Reshaping a minibinder for a Paracoccaceae helix-turn-helix protein

The starting design is a 94-residue minibinder that rests its second and third helices against a helix-turn-helix protein from Paracoccaceae. All structures and outcomes here are computed, not measured.

Target sequence: MAGEGGEHWTKMIRQNMEYPAWRALSPYAQALYPWIKLEWKGPSNNNNGRIQMSVRQAAHLLGCSTKTGAKALIELQQKGWIVVTQVAVLGVKGKARAHSYELTEIALPKGLGDVSAAKGNPVPRNLFRDWRPGDDFPVAEVRTNNPCRKNGI

Starting binder: DVEELEKKEKEAVKKFEKAFKKIYKNAKDPATKRLITSFADQVKILVTLMEEQRSELTLEEQKENFDYLKKLMAALLKTAERMLKRRDEEEKKQ

Co-folded model of the target and the binder:
Amino acid sequence: MAGEGGEHWTKMIRQNMEYPAWRALSPYAQALYPWIKLEWKGPSNNNNGRIQMSVRQAAHLLGCSTKTGAKALIELQQKGWIVVTQVAVLGVKGKARAHSYELTEIALPKGLGDVSAAKGNPVPRNLFRDWRPGDDFPVAEVRTNNPCRKNGI
Amino acid sequence: DVEELEKKEKEAVKKFEKAFKKIYKNAKDPATKRLITSFADQVKILVTLMEEQRSELTLEEQKENFDYLKKLMAALLKTAERMLKRRDEEEKKQ
């Protein structure tokens, strides 16, 4: 929960972390997830479905290579913790160079994710709850920064 | 042009929805039905976002979104079918 007097925090829910989908994540993916969750602006300013995280940001936050950061983002998709909602689109000025994500643990804002709820009140989709070994969810590949140059971050 | 792209998008989503209804009918347990429903919801969410941002994107960027939508729909159908087959195999071992 962000914005209450300067401390930025998020909660990690034990019951959700007890699913097989959490244990199937590498330590890097487990460490990355709270950083993505910290980008959620809370229920009153719900930006879920529009949360951006670049491969460079992930690698920086984890203290690792961009290859490892990209792999962590792919694992989170595979195990149903995040879903790509908009693919990175490169404009002339380099706009939208990161994918946008939904955290499936959090309800989407009204008008975006109403399809799975009674009209008007979205609920979290929690894809990770139904994941089993062998049931990886589809992924959108994540771009490393300028793959032709191989510079990473 | 944008109008032709929108027509192709609607046609592709309609094919996906028809194929997913067949898969949904074959799911026997509530957990599998819930998961399959969430795959259909994922496509609807993506389409909603694509429509919201359409006027802010070039045609080429809209085509990239459509390419992702097609890849996502194909992957979701394949995943749903694989899950169904594996769960049927598990029941036969009982």

In helix 2, binder Ile45 and Leu49 pack around target Leu112, flanked by salt bridges from Arg34 to target Asp130 and from Glu52 to target Arg50. Helix 3 runs from target Val89 past Pro138 to the charged loop holding Arg132 and Asp135. Each mutant alters the binder and is compared with the reference, the best design so far.

1. Problem: Should p.Glu64Phe be considered a downgrade from the starting design? Solution: No, it is a predicted upgrade. In helix 3, the glutamate only grazes target Val89 and Leu90, whereas phenylalanine packs against target Val87 and Val89. A nonpolar ring probably suits this greasy loop better than a charge does. This mutant becomes the reference.

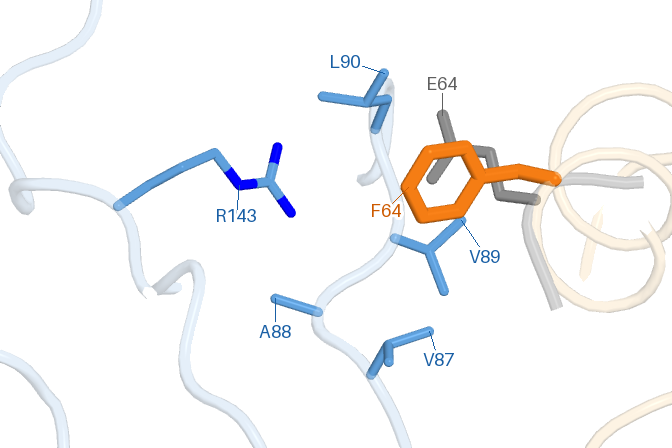
p.Glu64Phe near target Val87, Val89 and Leu90, with the old side chain gray, the new one orange and target residues blue. Throughout, dashed lines are the polar contacts of just the one model drawn; the description keeps to bonds found in a majority of the models.

2. Problem: Identify the impact of p.Ala31Ser + p.Ser38Asn on binding strength. Solution: Predicted binding strength increases. In helix 2, Ser31 offers target Asp130 a hydrogen bond that alanine's side chain cannot make. Asn38 keeps the existing bond to target Arg125, adds one to that residue's backbone and lies against target Leu127. Either substitution could be responsible, and both enter the reference.

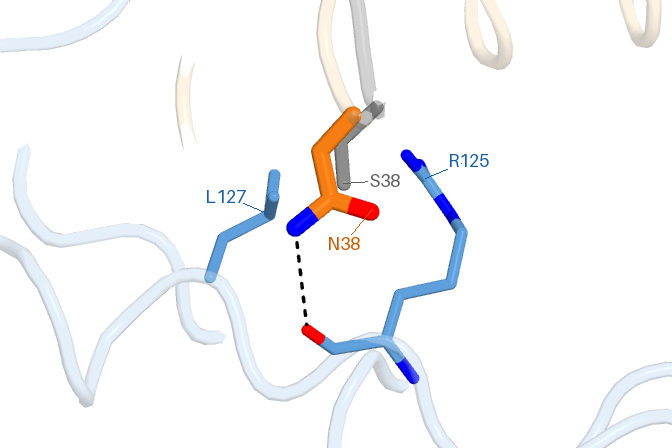
p.Ser38Asn beside target Arg125 and Leu127.

3. Problem: Rate p.Thr48Phe as positive, negative or null for affinity. Solution: Null, by prediction. Threonine already meets target Leu112, and the ring also reaches target Val115. However, binder Gln53 loses its hydrogen bond to target Gln86, so gains and losses may cancel. Thr48 stays.

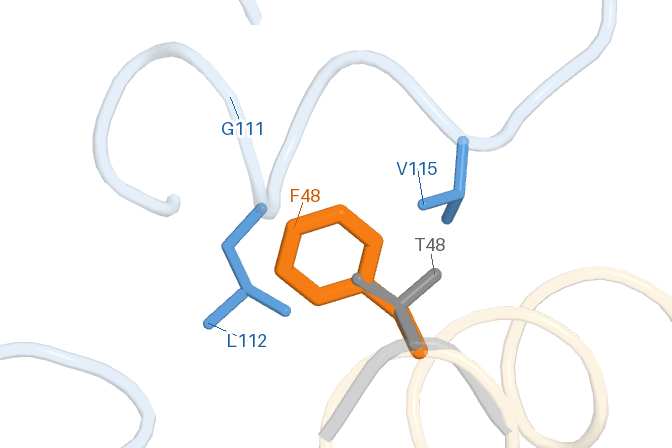
p.Thr48Phe with target Leu112 and Val115.

4. Problem: Does p.Arg87Lys compromise binding? Solution: No, predicted binding is intact. Late in helix 3, lysine gives up arginine's salt bridge to target Asp135 and hydrogen bond to the target Asp130 backbone. Binder Arg82 now pairs with Asp135, which may compensate. The reference is unchanged.

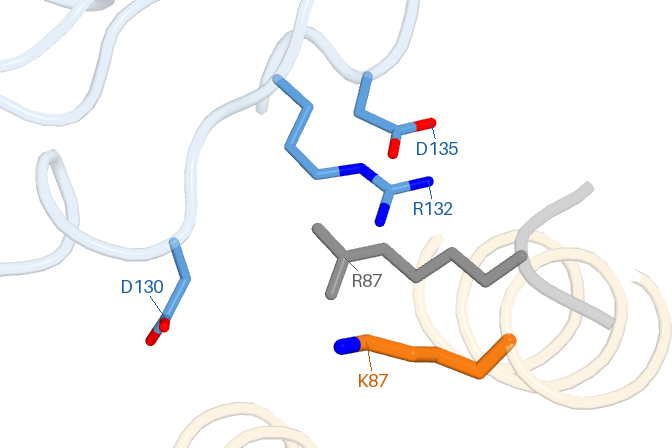
p.Arg87Lys among target Asp130, Arg132 and Asp135.

5. Problem: Is p.Arg34Glu a step down from the reference? Solution: Yes, a predicted downgrade. Arginine forms a salt bridge with target Asp130, despite the like charge of target Arg129 nearby. Glutamate finds no lasting partner, and binder Ser31 also lets go of Asp130. This acidic site appears to favor a positive side chain, and Arg34 stays.

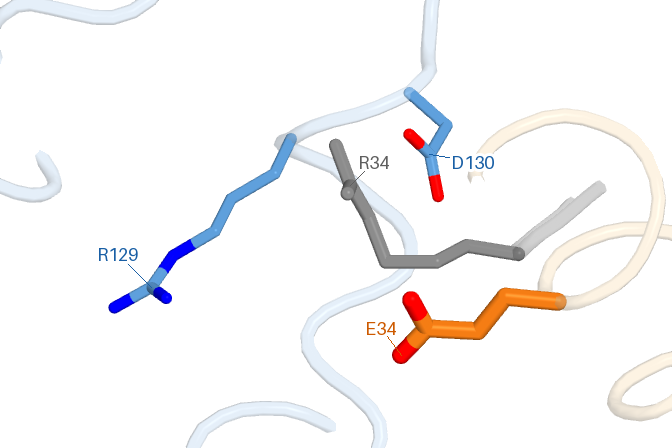
p.Arg34Glu near target Arg129 and Asp130.

6. Problem: What does p.Phe64Glu + p.Met83Ile do to binding strength? Solution: Predicted strength is essentially unaffected. Restoring glutamate surrenders the packing against target Val87 and Val89, while Ile83 keeps methionine's contact with target Asp135 but misses target Phe137. The contacts do not explain why this costs so little, given the first mutant's gain. Neither substitution is kept.

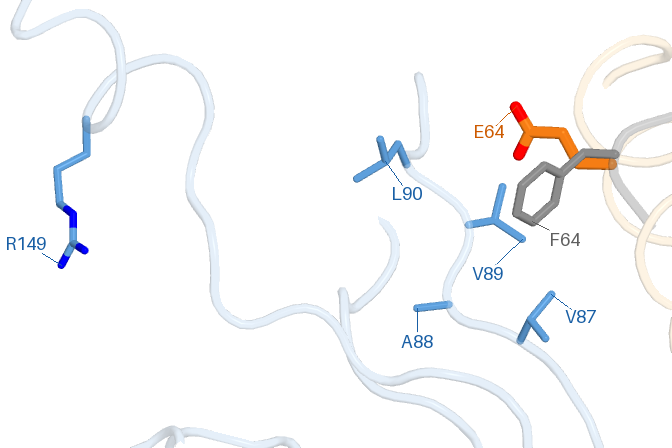
p.Phe64Glu beside target Val87, Val89 and Leu90.

7. Problem: Is p.Arg34Gln + p.Phe64Tyr positive, negative or null for affinity? Solution: Negative, according to the prediction. Tyrosine covers target Val87 and Val89 as phenylalanine does, but neutral Gln34 loses hold of target Asp130. The missing salt bridge is the likelier cause, in line with the fifth mutant, although this pair cannot separate the effects. The reference stands.

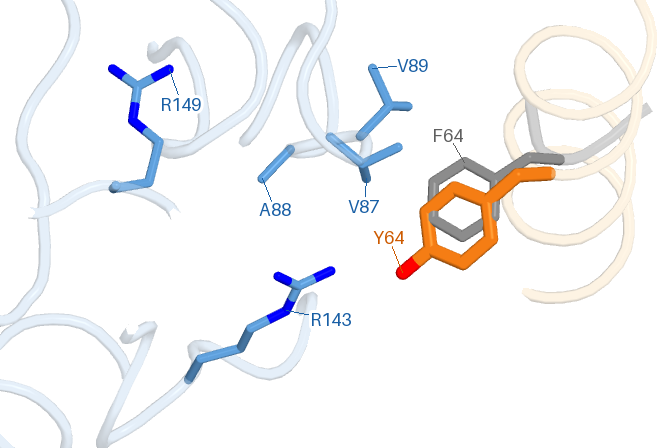
p.Phe64Tyr with target Val87 and Val89.

8. Problem: Does p.Arg34Val + p.Asp41Asn + p.Ile45Pro + p.Met83Val compromise binding? Solution: Yes, predicted binding is severely compromised. Val34 scarcely reaches target Asp130, Asn41 trades a hydrogen bond with target Ser116 for one with target Arg125, and Val83 loses target Phe137. Pro45 meets target Thr85 and Leu112 but abandons isoleucine's packing on Leu108, Val115 and Arg125. Proline also lacks a backbone NH and may distort helix 2. The blame cannot be divided, and all are discarded.

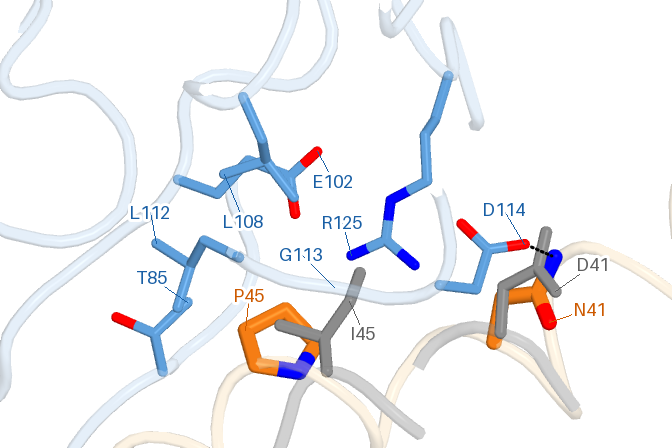
p.Ile45Pro and p.Asp41Asn near target Thr85, Leu108, Leu112 and Arg125.

9. Problem: Should p.Gln42Arg + p.Arg86Ala count as a downgrade? Solution: Yes, a downgrade is predicted. Arg42 retains glutamine's packing on target Val83 and adds a hydrogen bond to the target Pro138 backbone. Ala86 forfeits the salt bridge to target Asp135 and the contacts with target Pro133 and Gly134. That loss may outweigh the new bond, or arginine may fit poorly at position 42. Neither is adopted.

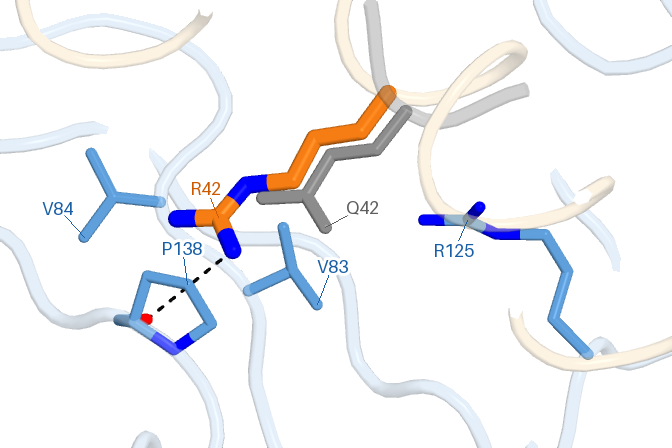
p.Gln42Arg with target Val83, Arg125 and Pro138.

10. Problem: Identify how p.Ser31Tyr + p.Ile45Tyr + p.Tyr68Leu + p.Ala75Leu affects binding strength. Solution: Predicted strength falls sharply. The mutant cannot be placed reliably on the target, so its contacts are unknown. In the reference, these positions meet target Asp130, the Leu108 and Leu112 patch, Val87 and Ala140, and Pro138, respectively. Larger side chains at 31, 45 and 75 might crowd the interface while Leu68 leaves a gap. The reference is retained.

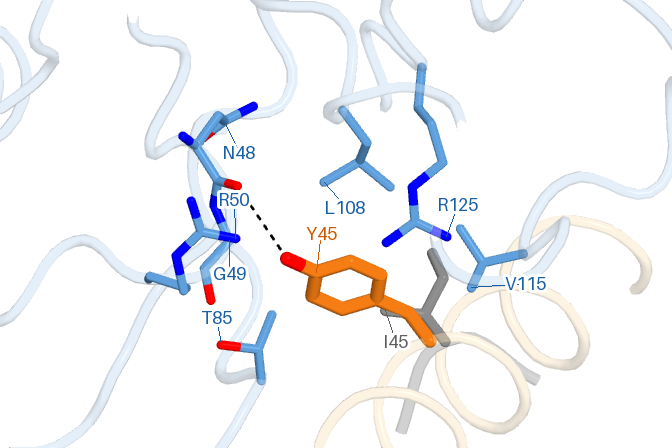
p.Ile45Tyr with target Thr85, Leu108, Val115 and Arg125.

11. Problem: Rate p.Gln42Ser + p.Glu61Gln + p.Asn65Lys + p.Leu76Tyr for its effect on affinity. Solution: Positive, by prediction. Ser42 exchanges packing on target Val83 for a hydrogen bond to target Arg125. Gln61 stays against target Val89 and Val92, now without a charge. Where asparagine only brushes Val89, the longer Lys65 packs on it and hydrogen-bonds to the target Val87 backbone. Tyr76, like leucine, rests on target Pro138. The new hydrogen bonds plausibly help, but the credit belongs to the set, which becomes the reference.

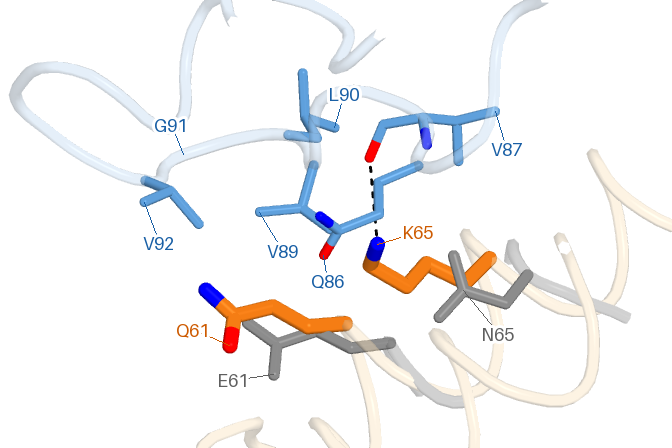
p.Glu61Gln and p.Asn65Lys along target Val87, Val89 and Val92.

12. Problem: Does p.Asp41Glu weaken binding? Solution: No, binding is expected to hold about level. Aspartate lies against target Val115 and Ser116, whereas the longer glutamate hydrogen-bonds to Ser116 and leans on target Arg125. The exchange appears even, and Asp41 stays.

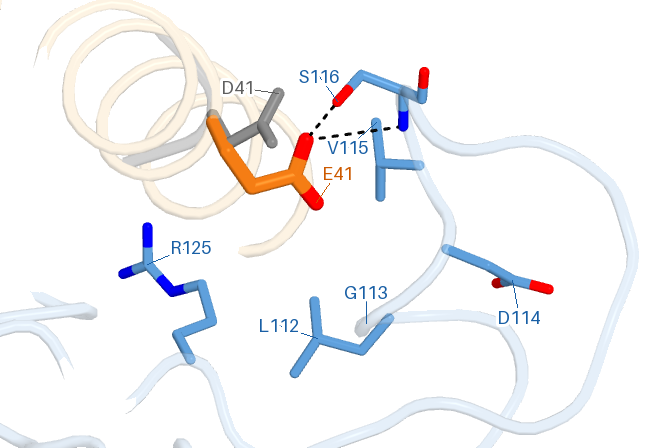
p.Asp41Glu near target Val115, Ser116 and Arg125.

13. Problem: Is p.Arg87Lys a downgrade from the updated reference? Solution: No, essentially a lateral move in the prediction. Lysine again drops the bonds to target Asp130 and Asp135 while remaining near positive target Arg132. Binder Arg86 packs onto Asp135, perhaps covering the loss. Arg87 stays.

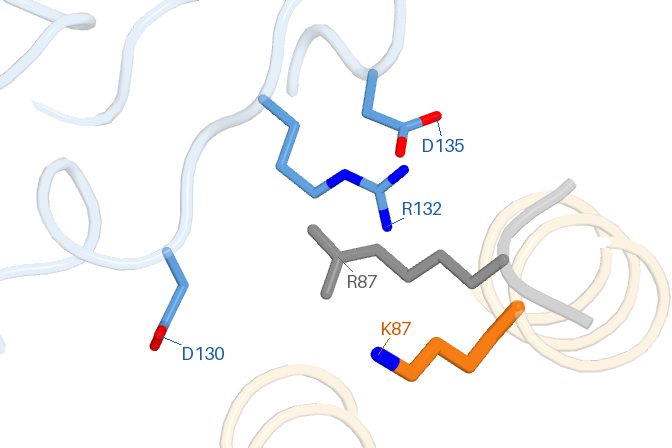
p.Arg87Lys beside target Asp130, Arg132 and Asp135.

14. Problem: What is the impact of p.Lys44Gln + p.Tyr76Trp + p.Arg86Glu + p.Arg87Glu on binding strength? Solution: Predicted binding strength decreases. Gln44 and Trp76 preserve the packing on target Val115 and Pro138, respectively. Both arginines' salt bridges to target Asp135 vanish, with Glu86 placing a like charge beside it and Glu87 disengaging. Binder Glu90 also loses its bridge to target Arg132. Charge reversal is the probable cause, even though binder Arg82 picks up Asp135. None is carried forward.

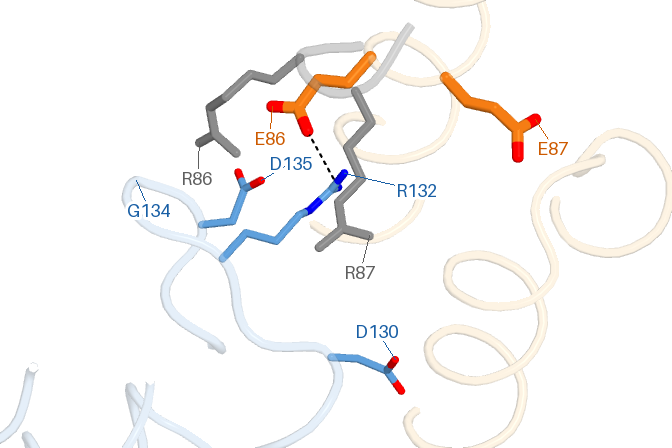
p.Arg86Glu and p.Arg87Glu near target Arg132, Gly134 and Asp135.

15. Problem: Rate p.Thr79Val + p.Arg87Glu as positive, negative or null for affinity. Solution: Null, as computed. Valine, similar in shape to threonine, still packs on target Pro138. Glu87 loses arginine's contacts with target Asp130, Arg132 and Asp135, but binder Arg86 remains paired with Asp135. This suggests that position 86 matters more than 87 in the previous mutant's decline. The reference stands.

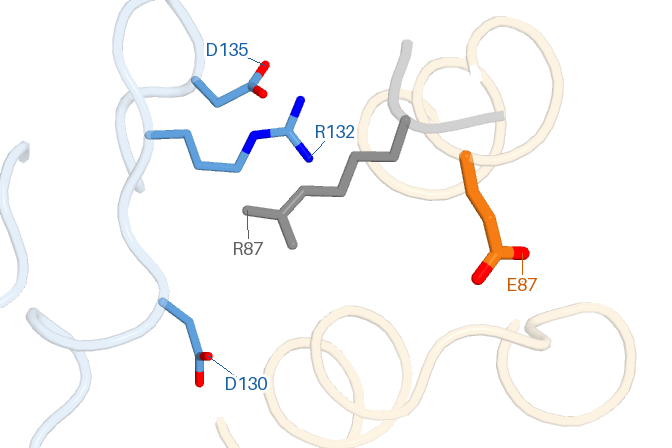
p.Arg87Glu with target Asp130, Arg132 and Asp135.

The best design overall is the eleventh mutant. It carries p.Ala31Ser + p.Ser38Asn + p.Gln42Ser + p.Glu61Gln + p.Glu64Phe + p.Asn65Lys + p.Leu76Tyr and is predicted to bind far better than the start, with a confidently modelled interface.

Final binder: DVEELEKKEKEAVKKFEKAFKKIYKNAKDPSTKRLITNFADSVKILVTLMEEQRSELTLEQQKFKFDYLKKLMAAYLKTAERMLKRRDEEEKKQ

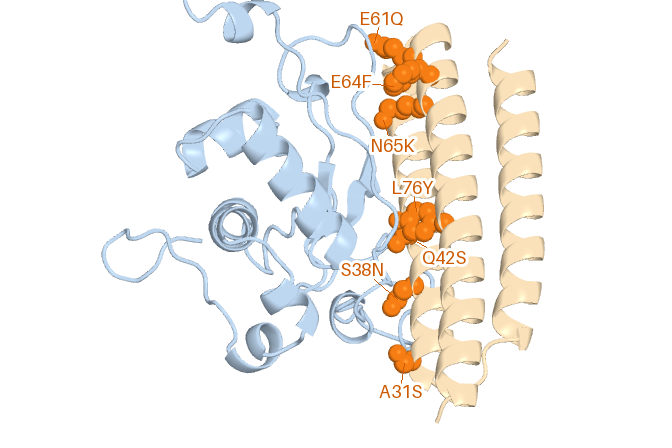
The whole final complex, with the target pale blue, the binder pale orange and side chains that differ from the start as orange spheres.

For this target, the predictions favor arginine at binder position 34, facing target Asp130, and probably at 86, facing target Asp135. Along helix 2, they favor small polar side chains at 31, 38 and 42 to hydrogen-bond with target Asp130 and Arg125, and aliphatic Ile45 against target Leu108, Leu112 and Val115. Along helix 3, they favor Phe64, Gln61 and Lys65 over the target loop from Val87 to Val92, though the ring's benefit does not show in every background. Tyr68 and Tyr76 cover target Ala140 and Pro138.

Binder positions 48 and 87 look tolerant, and 41 accepts either acid. The predictions argue against removing or reversing the charge at 34 and, on evidence from combined substitutions only, against doing so at 86 or placing proline or a bulky ring at 45.